The target is Endonuclease III from Candidatus Bathyarchaeota archaeon.

Target sequence: MIPIDRHINRIAHRTGIVEGNAGYDEVRRRLEEAADEDQYLDIHLALIQFGREICRARNPRCSECFLRDLCPTFQERQEKNAANEIGAAAGI

Starting minibinder: QNLGARIKGQFLLAKLFVKKLRKKYGKKSKKFKKKAKKIVRQIKKYLKSKKKKIKKLSKKEKKRAKKALKSVFKILEGKDDDEVVDALLN

Predicted complex (target, then binder):
Amino acid sequence: MIPIDRHINRIAHRTGIVEGNAGYDEVRRRLEEAADEDQYLDIHLALIQFGREICRARNPRCSECFLRDLCPTFQERQEKNAANEIGAAAGI
Amino acid sequence: QNLGARIKGQFLLAKLFVKKLRKKYGKKSKKFKKKAKKIVRQIKKYLKSKKKKIKKLSKKEKKRAKKALKSVFKILEGKDDDEVVDALLN
């Protein structure tokens, strides 16, 4: 069984691995479907470290995430930033 | 930290994304194949960029990283991008 903490839960919701108000049990099931049982601990620790260093709660380092182009959260933030930059440039 | 664990964690996320793309577009879709192959190329680039970092590890750390990444290398070794996509779905 893969333990789910706040880092792993945040990653799963940001990346769209789970949708809506999915709970920790659904996050755990999705991860366990993709992993072998003897890898559960390694996967758990790896995702916590990814959440601490790259997909952080504050100021995520999306430029260091090779999945950023597929991440709904990154796309939403890029669209918001692009709209702001277009507005500023248009004020020529 | 444990470089092997970082790579394995991101590889797991990549695998989940490919499965999500298949569910969304269908395995035979040109959109699925294009997007899934882009993920595969990003995995290969990422691993290539970490090759120097792995070489600088101590003998013990290098052995640990190779063990942790054995399944990742097995999926990638000797396969073109389409074959890797198929391997990720299984």

None of these binders has been made or tested, so every structure and binding effect is a prediction.

## Mutant 1: L88F

The first swap, L88F, is predicted to leave binding about the same. This position in the binder's helix 4 makes no lasting contact with the target as either leucine or phenylalanine. The starting design remains the baseline, the best design so far, on which the next mutant is built.

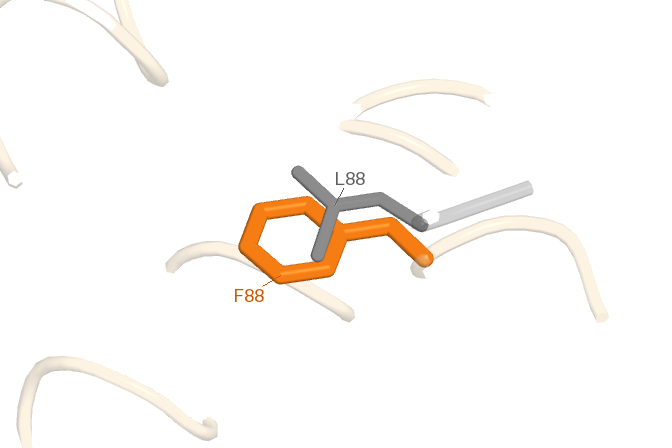
L88F, with no target residue near enough to draw; close-ups show old side chains in gray, new ones in orange and target residues in blue. Each close-up shows one of several predicted models, with close polar atoms joined by dashes; the text follows the consensus of the predictions, so the two can differ.

## Mutant 2: F17M/D82E

F17M/D82E is expected to neither help nor hurt, and is set aside. In helix 1, methionine preserves the ring's hydrophobic contacts with target L67 and L70 but loses T15. Binder position 82, in helix 4, stays out of the interface.

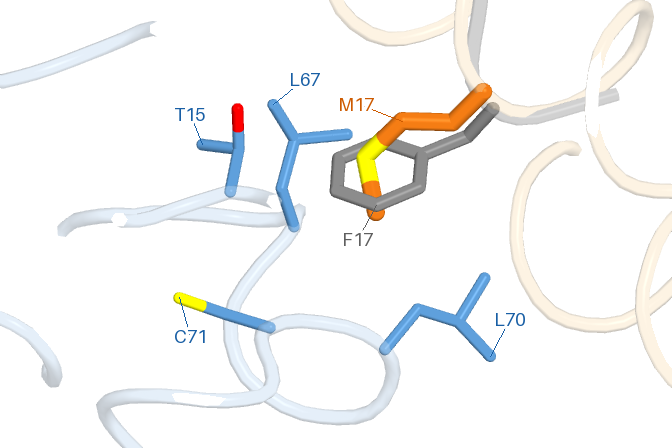
F17M beside target T15, L67, L70 and C71.

## Mutant 3: R6Q/K8R

For R6Q/K8R, both in helix 1, the predicted effect is neutral, so the baseline stands. The salt bridges to target E53 and D42 disappear. Instead, binder Q6 hydrogen-bonds to E53 and touches target I54, while binder R8 rests against D42, which may make up the difference.

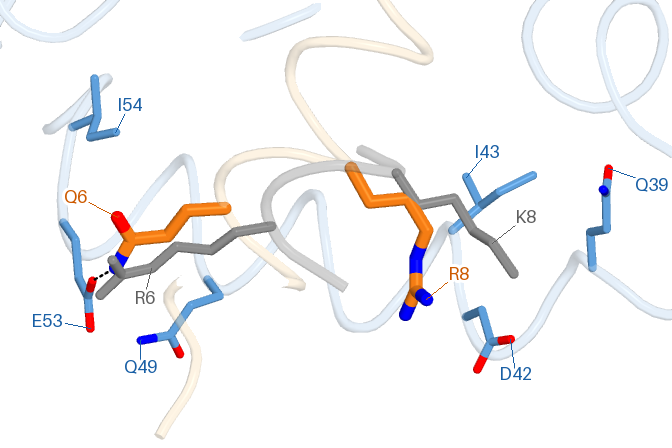
R6Q/K8R with nearby target residues, including D42, E53 and I54.

## Mutant 4: L12I/Y46L

L12I/Y46L makes no appreciable difference to predicted binding and is dropped. In helix 1, isoleucine keeps target I43 but no longer reaches A34. In helix 2, leucine meets target F66 as tyrosine did, suggesting that this contact does not require a ring.

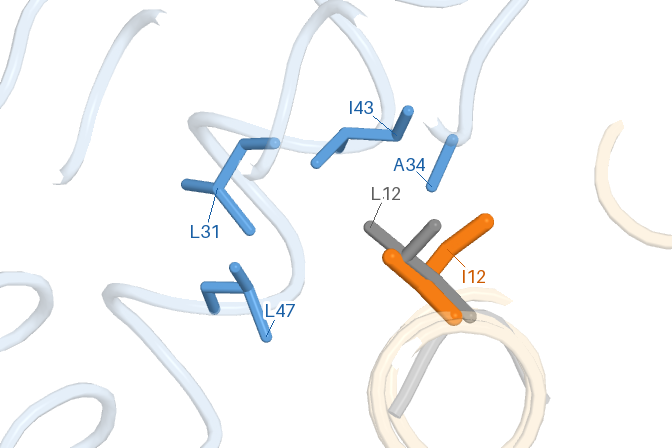
L12I among target L31, A34, I43 and L47.

## Mutant 5: F17Y

Adding a hydroxyl through F17Y has a neutral predicted effect. Tyrosine hydrogen-bonds to the backbone of target L70 but gives up contact with T15 and L67. The trade appears to be even, and the baseline keeps F17.

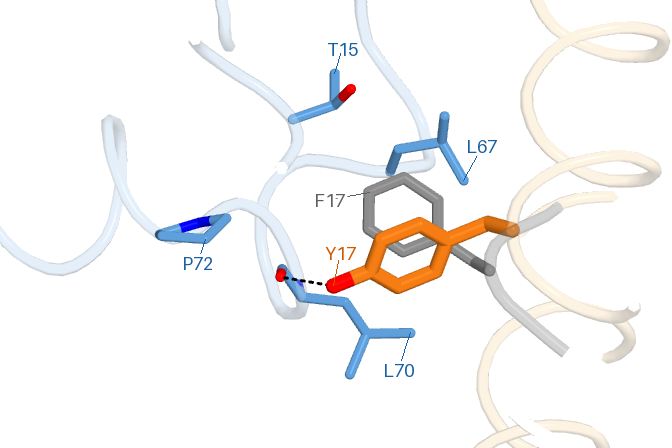
F17Y near target T15, L67, L70 and P72.

## Mutant 6: R6K/G9L

R6K/G9L is predicted to weaken binding greatly and is discarded. The mutant cannot be placed reliably on the target, so there are no new contacts to read. In the baseline, binder R6 pairs with target E53, and binder G9 just grazes target A46 and L47. Leucine may be too bulky for that gap, though the lysine could also contribute.

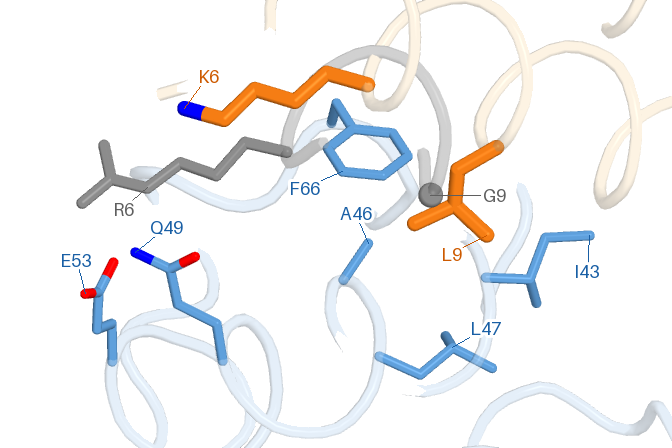
R6K/G9L with target residues including A46, L47 and E53.

## Mutant 7: R6N/K19R

R6N/K19R is predicted to strengthen binding and becomes the baseline. Binder N6 replaces the salt bridge to target E53 with a hydrogen bond and leans on I54. Farther along helix 1, K19 only brushed target E33 and A34, whereas arginine, rich in hydrogen-bond donors, engages their backbones.

Binder Q10 also gains a hydrogen bond to the backbone of target E64. Either swap, or both, could account for the improvement.

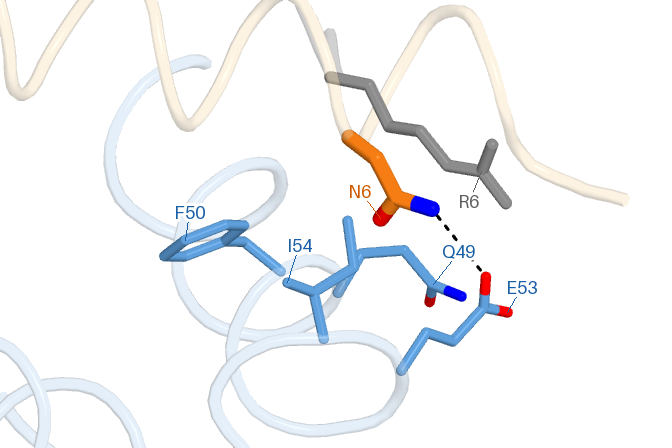
R6N alongside target Q49, F50, E53 and I54.

## Mutant 8: N2I/L13M

N2I/L13M is expected to hurt, and neither swap is kept. In the binder's opening loop, isoleucine makes only faint contact with target Q49, where asparagine had rested. In helix 1, methionine reaches target T15 and I17 but loses leucine's contact with F50. Binder Q10's bond to target E64 also goes. Any of these losses might explain the setback.

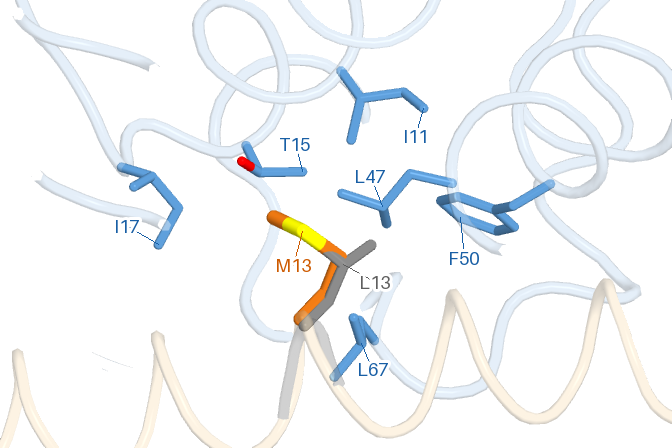
L13M surrounded by target I11, T15, I17, L47, F50 and L67.

## Mutant 9: A5G/F11D

The predicted effect of A5G/F11D is negative, leaving the baseline in place. Glycine removes the methyl group that touched target Q49. Aspartate, like the phenylalanine before it, only skims target F66, but brings a charge near that nonpolar ring. Both new residues are also poor helix formers, which may unsettle the binder's helix 1.

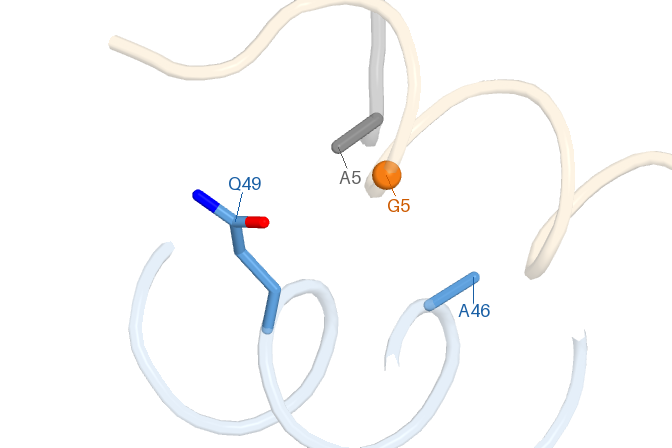
A5G next to target A46 and Q49.

## Mutant 10: Q10Y/R19A

With Q10Y/R19A, binding is predicted to weaken, so the pair is dropped. Tyrosine still lies against target F50 and F66 but lacks glutamine's hydrogen bonds to the E64 and F66 backbone. Alanine loses arginine's hold on target E33 and A34. Both swaps remove bonds to the target's backbone, a plausible cause that cannot be assigned to just one.

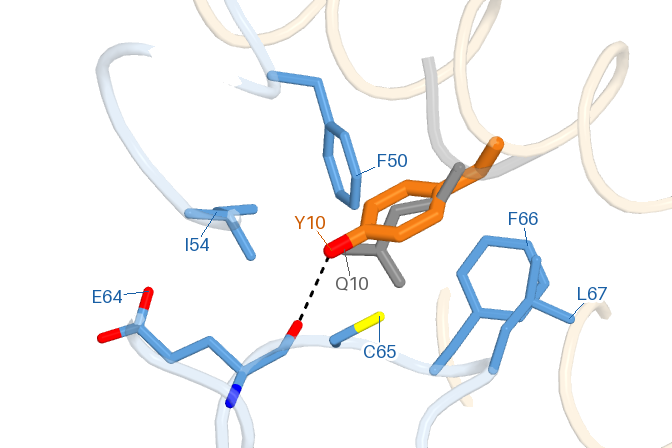
Q10Y with target residues including F50, I54, E64 and F66.

## Mutant 11: L12V/Q42I

L12V/Q42I is expected to bind much like the baseline and is not carried forward. Valine maintains contact with target I43. In helix 2, isoleucine settles onto target F66, which glutamine hardly reached, but binder Q10 loses its bond to target E64. These changes may cancel.

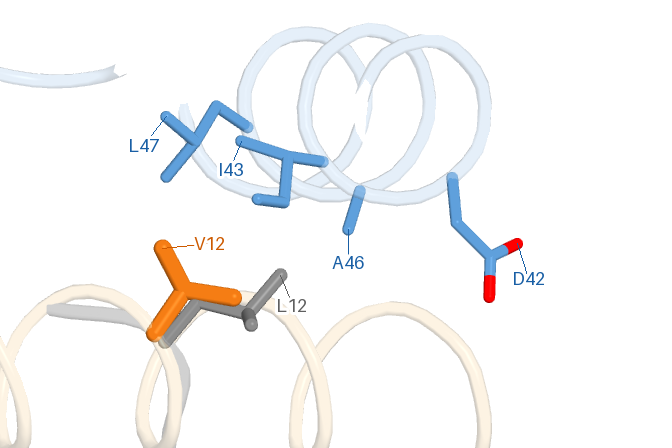
L12V beside target D42, I43, A46 and L47.

## Mutant 12: L12F

On its own, L12F is predicted to strengthen binding, and it joins the baseline. Leucine was touching target I43, and the larger ring extends to L31, A34 and A35 as well. Phenylalanine probably fills this hydrophobic patch more completely than leucine, isoleucine or valine can. Elsewhere, binder K23 gains a salt bridge to target E33.

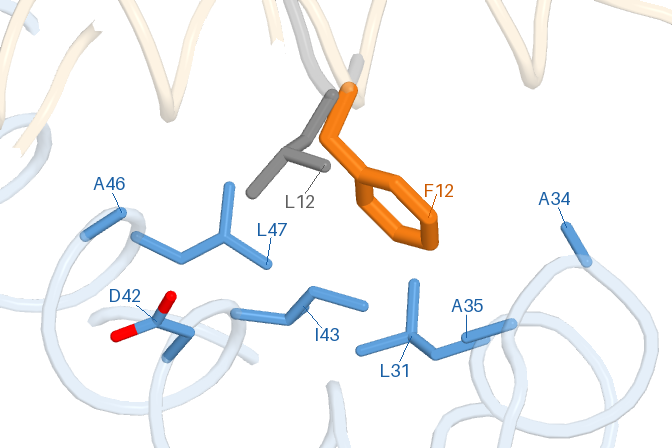
L12F amid target residues including L31, A34, A35 and I43.

## Mutant 13: K23R/I43M

For K23R/I43M, the predicted effect is positive, and both swaps are kept. In helix 1, arginine retains the salt bridge to target E33 and now lies against target R30, despite their like charges. In helix 2, methionine takes over isoleucine's contact with target F66.

Binder F11, A14 and L16 also pick up contacts with target F66, L67 and L31, respectively. A snugger overall fit seems likely, though neither swap can be singled out.

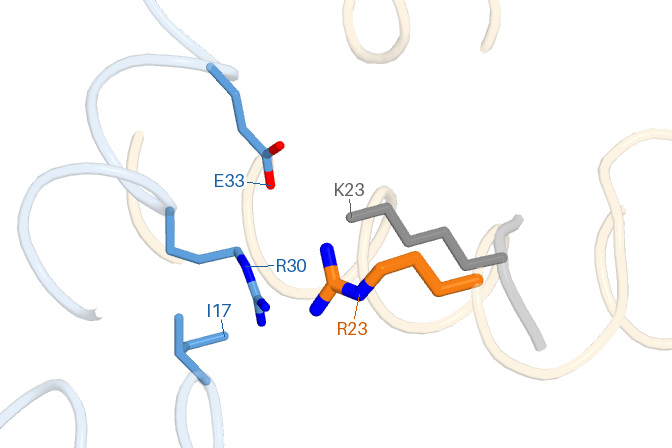
K23R near target I17, R30 and E33.

## Mutant 14: Q10K/Y46L

Q10K/Y46L is expected to hurt, so the baseline holds. Lysine stays against target F50 and F66 but loses glutamine's hydrogen bonds to the E64 and F66 backbone. Binder L46 still touches target F66. Since Y46L was part of an earlier neutral pair, Q10K is the likelier cause.

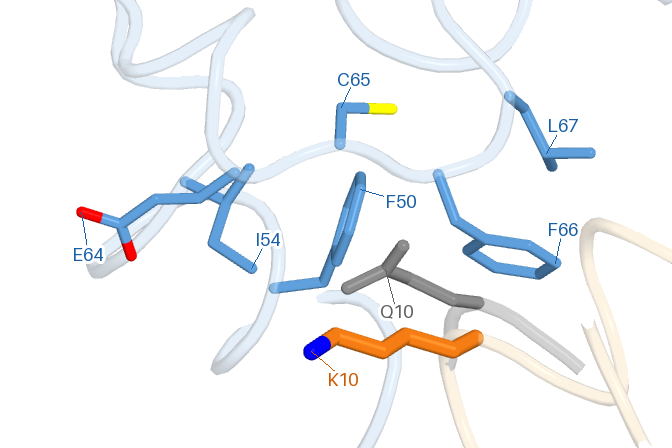
Q10K with target residues including F50, E64, C65 and F66.

## Mutant 15: F11I

Predicted binding is essentially unchanged by F11I, and the baseline retains phenylalanine. Either side chain contacts target F66, so a nonpolar surface may be all this binder position needs.

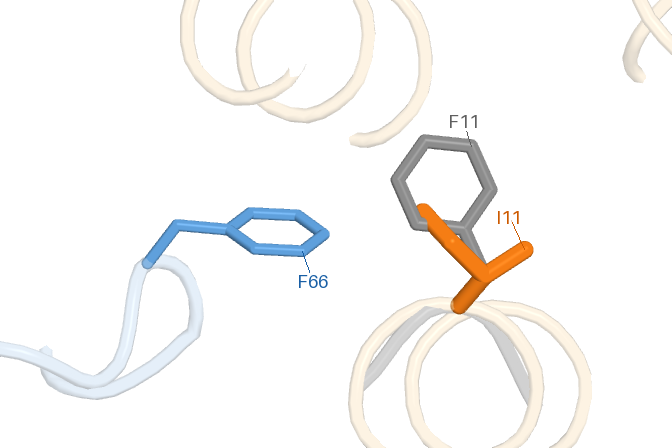
F11I next to target F66.

## Mutant 16: G9A/Q42K

G9A/Q42K is expected to help and becomes the baseline. Where glycine scarcely met the target, alanine's methyl group nestles against A46, L47 and F50. That suggests a small cavity, with room for alanine but perhaps not the leucine tried earlier.

In helix 2, lysine keeps contact with target F66 and adds a salt bridge to D69, a job suited to its long chain and charged tip. Both swaps offer plausible gains, and their shares are unknown.

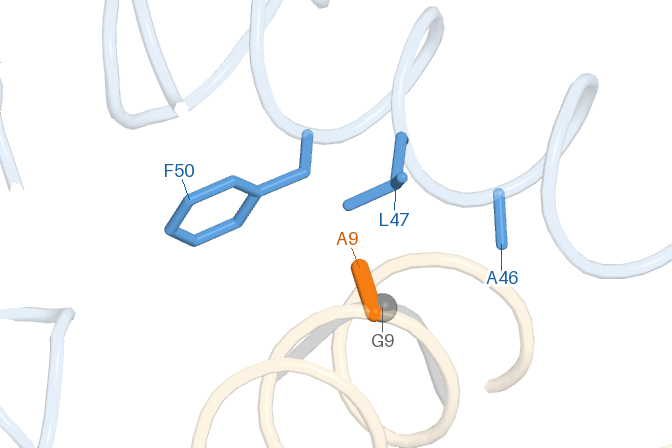
G9A facing target A46, L47 and F50.

## Mutant 17: N6D/K15F

N6D/K15F is predicted to weaken binding sharply and is discarded. Aspartate loses asparagine's hydrogen bond to target E53, eases away from I54, and may be repelled by E53's negative charge. In helix 1, phenylalanine still touches target A34 but cannot hydrogen-bond to its backbone as lysine did. Either loss could matter.

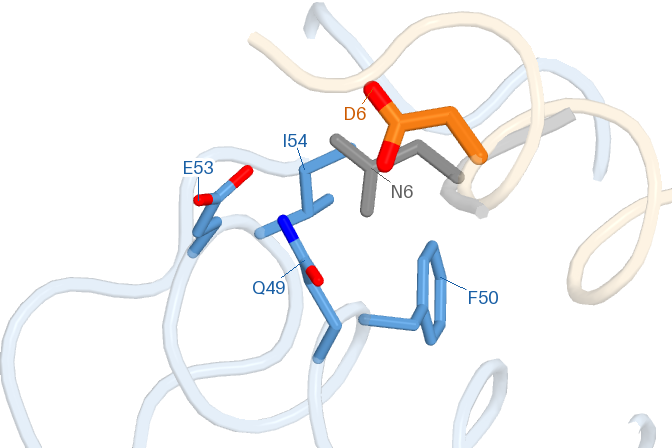
N6D alongside target Q49, F50, E53 and I54.

## What the target wants

The best design is mutant 16, which carries R6N/G9A/L12F/K19R/K23R/Q42K/I43M and is predicted to bind far better than the start.

Final minibinder: QNLGANIKAQFFLAKLFVRKLRRKYGKKSKKFKKKAKKIVRKMKKYLKSKKKKIKKLSKKEKKRAKKALKSVFKILEGKDDDEVVDALLN

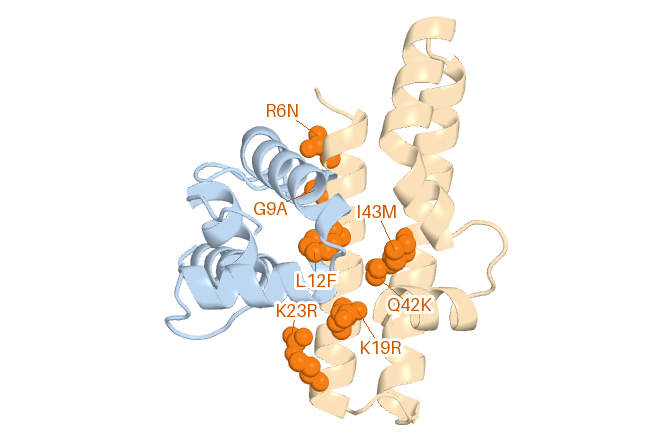
The final complex, with the target in pale blue, the binder in pale orange and side chains that differ from the start as orange spheres.

The predictions favor a hydrophobic face on helix 1, with each side chain sized to its site. That means alanine at binder position 9, leucine at 13, and phenylalanine at 12, the only improvement traced to a single swap. Helix 2 covers target F66 through positions 42, 43 and 46, with a lysine at 42 also reaching target D69.

Around this core, they favor hydrogen-bond donors: a neutral amide at binder position 6 for target E53, glutamine at 10 for the target backbone at E64 and F66, and long basic side chains at 15, 19 and 23 for target E33 and A34. Binder positions 11, 17 and 46 appear to tolerate other hydrophobic residues.

The warnings are less certain, because all come from paired swaps. In the binder, the predictions argue against bulk at 9, acidic residues at 6 or 11, and swaps that strip hydrogen bonds from 10, 15 or 19.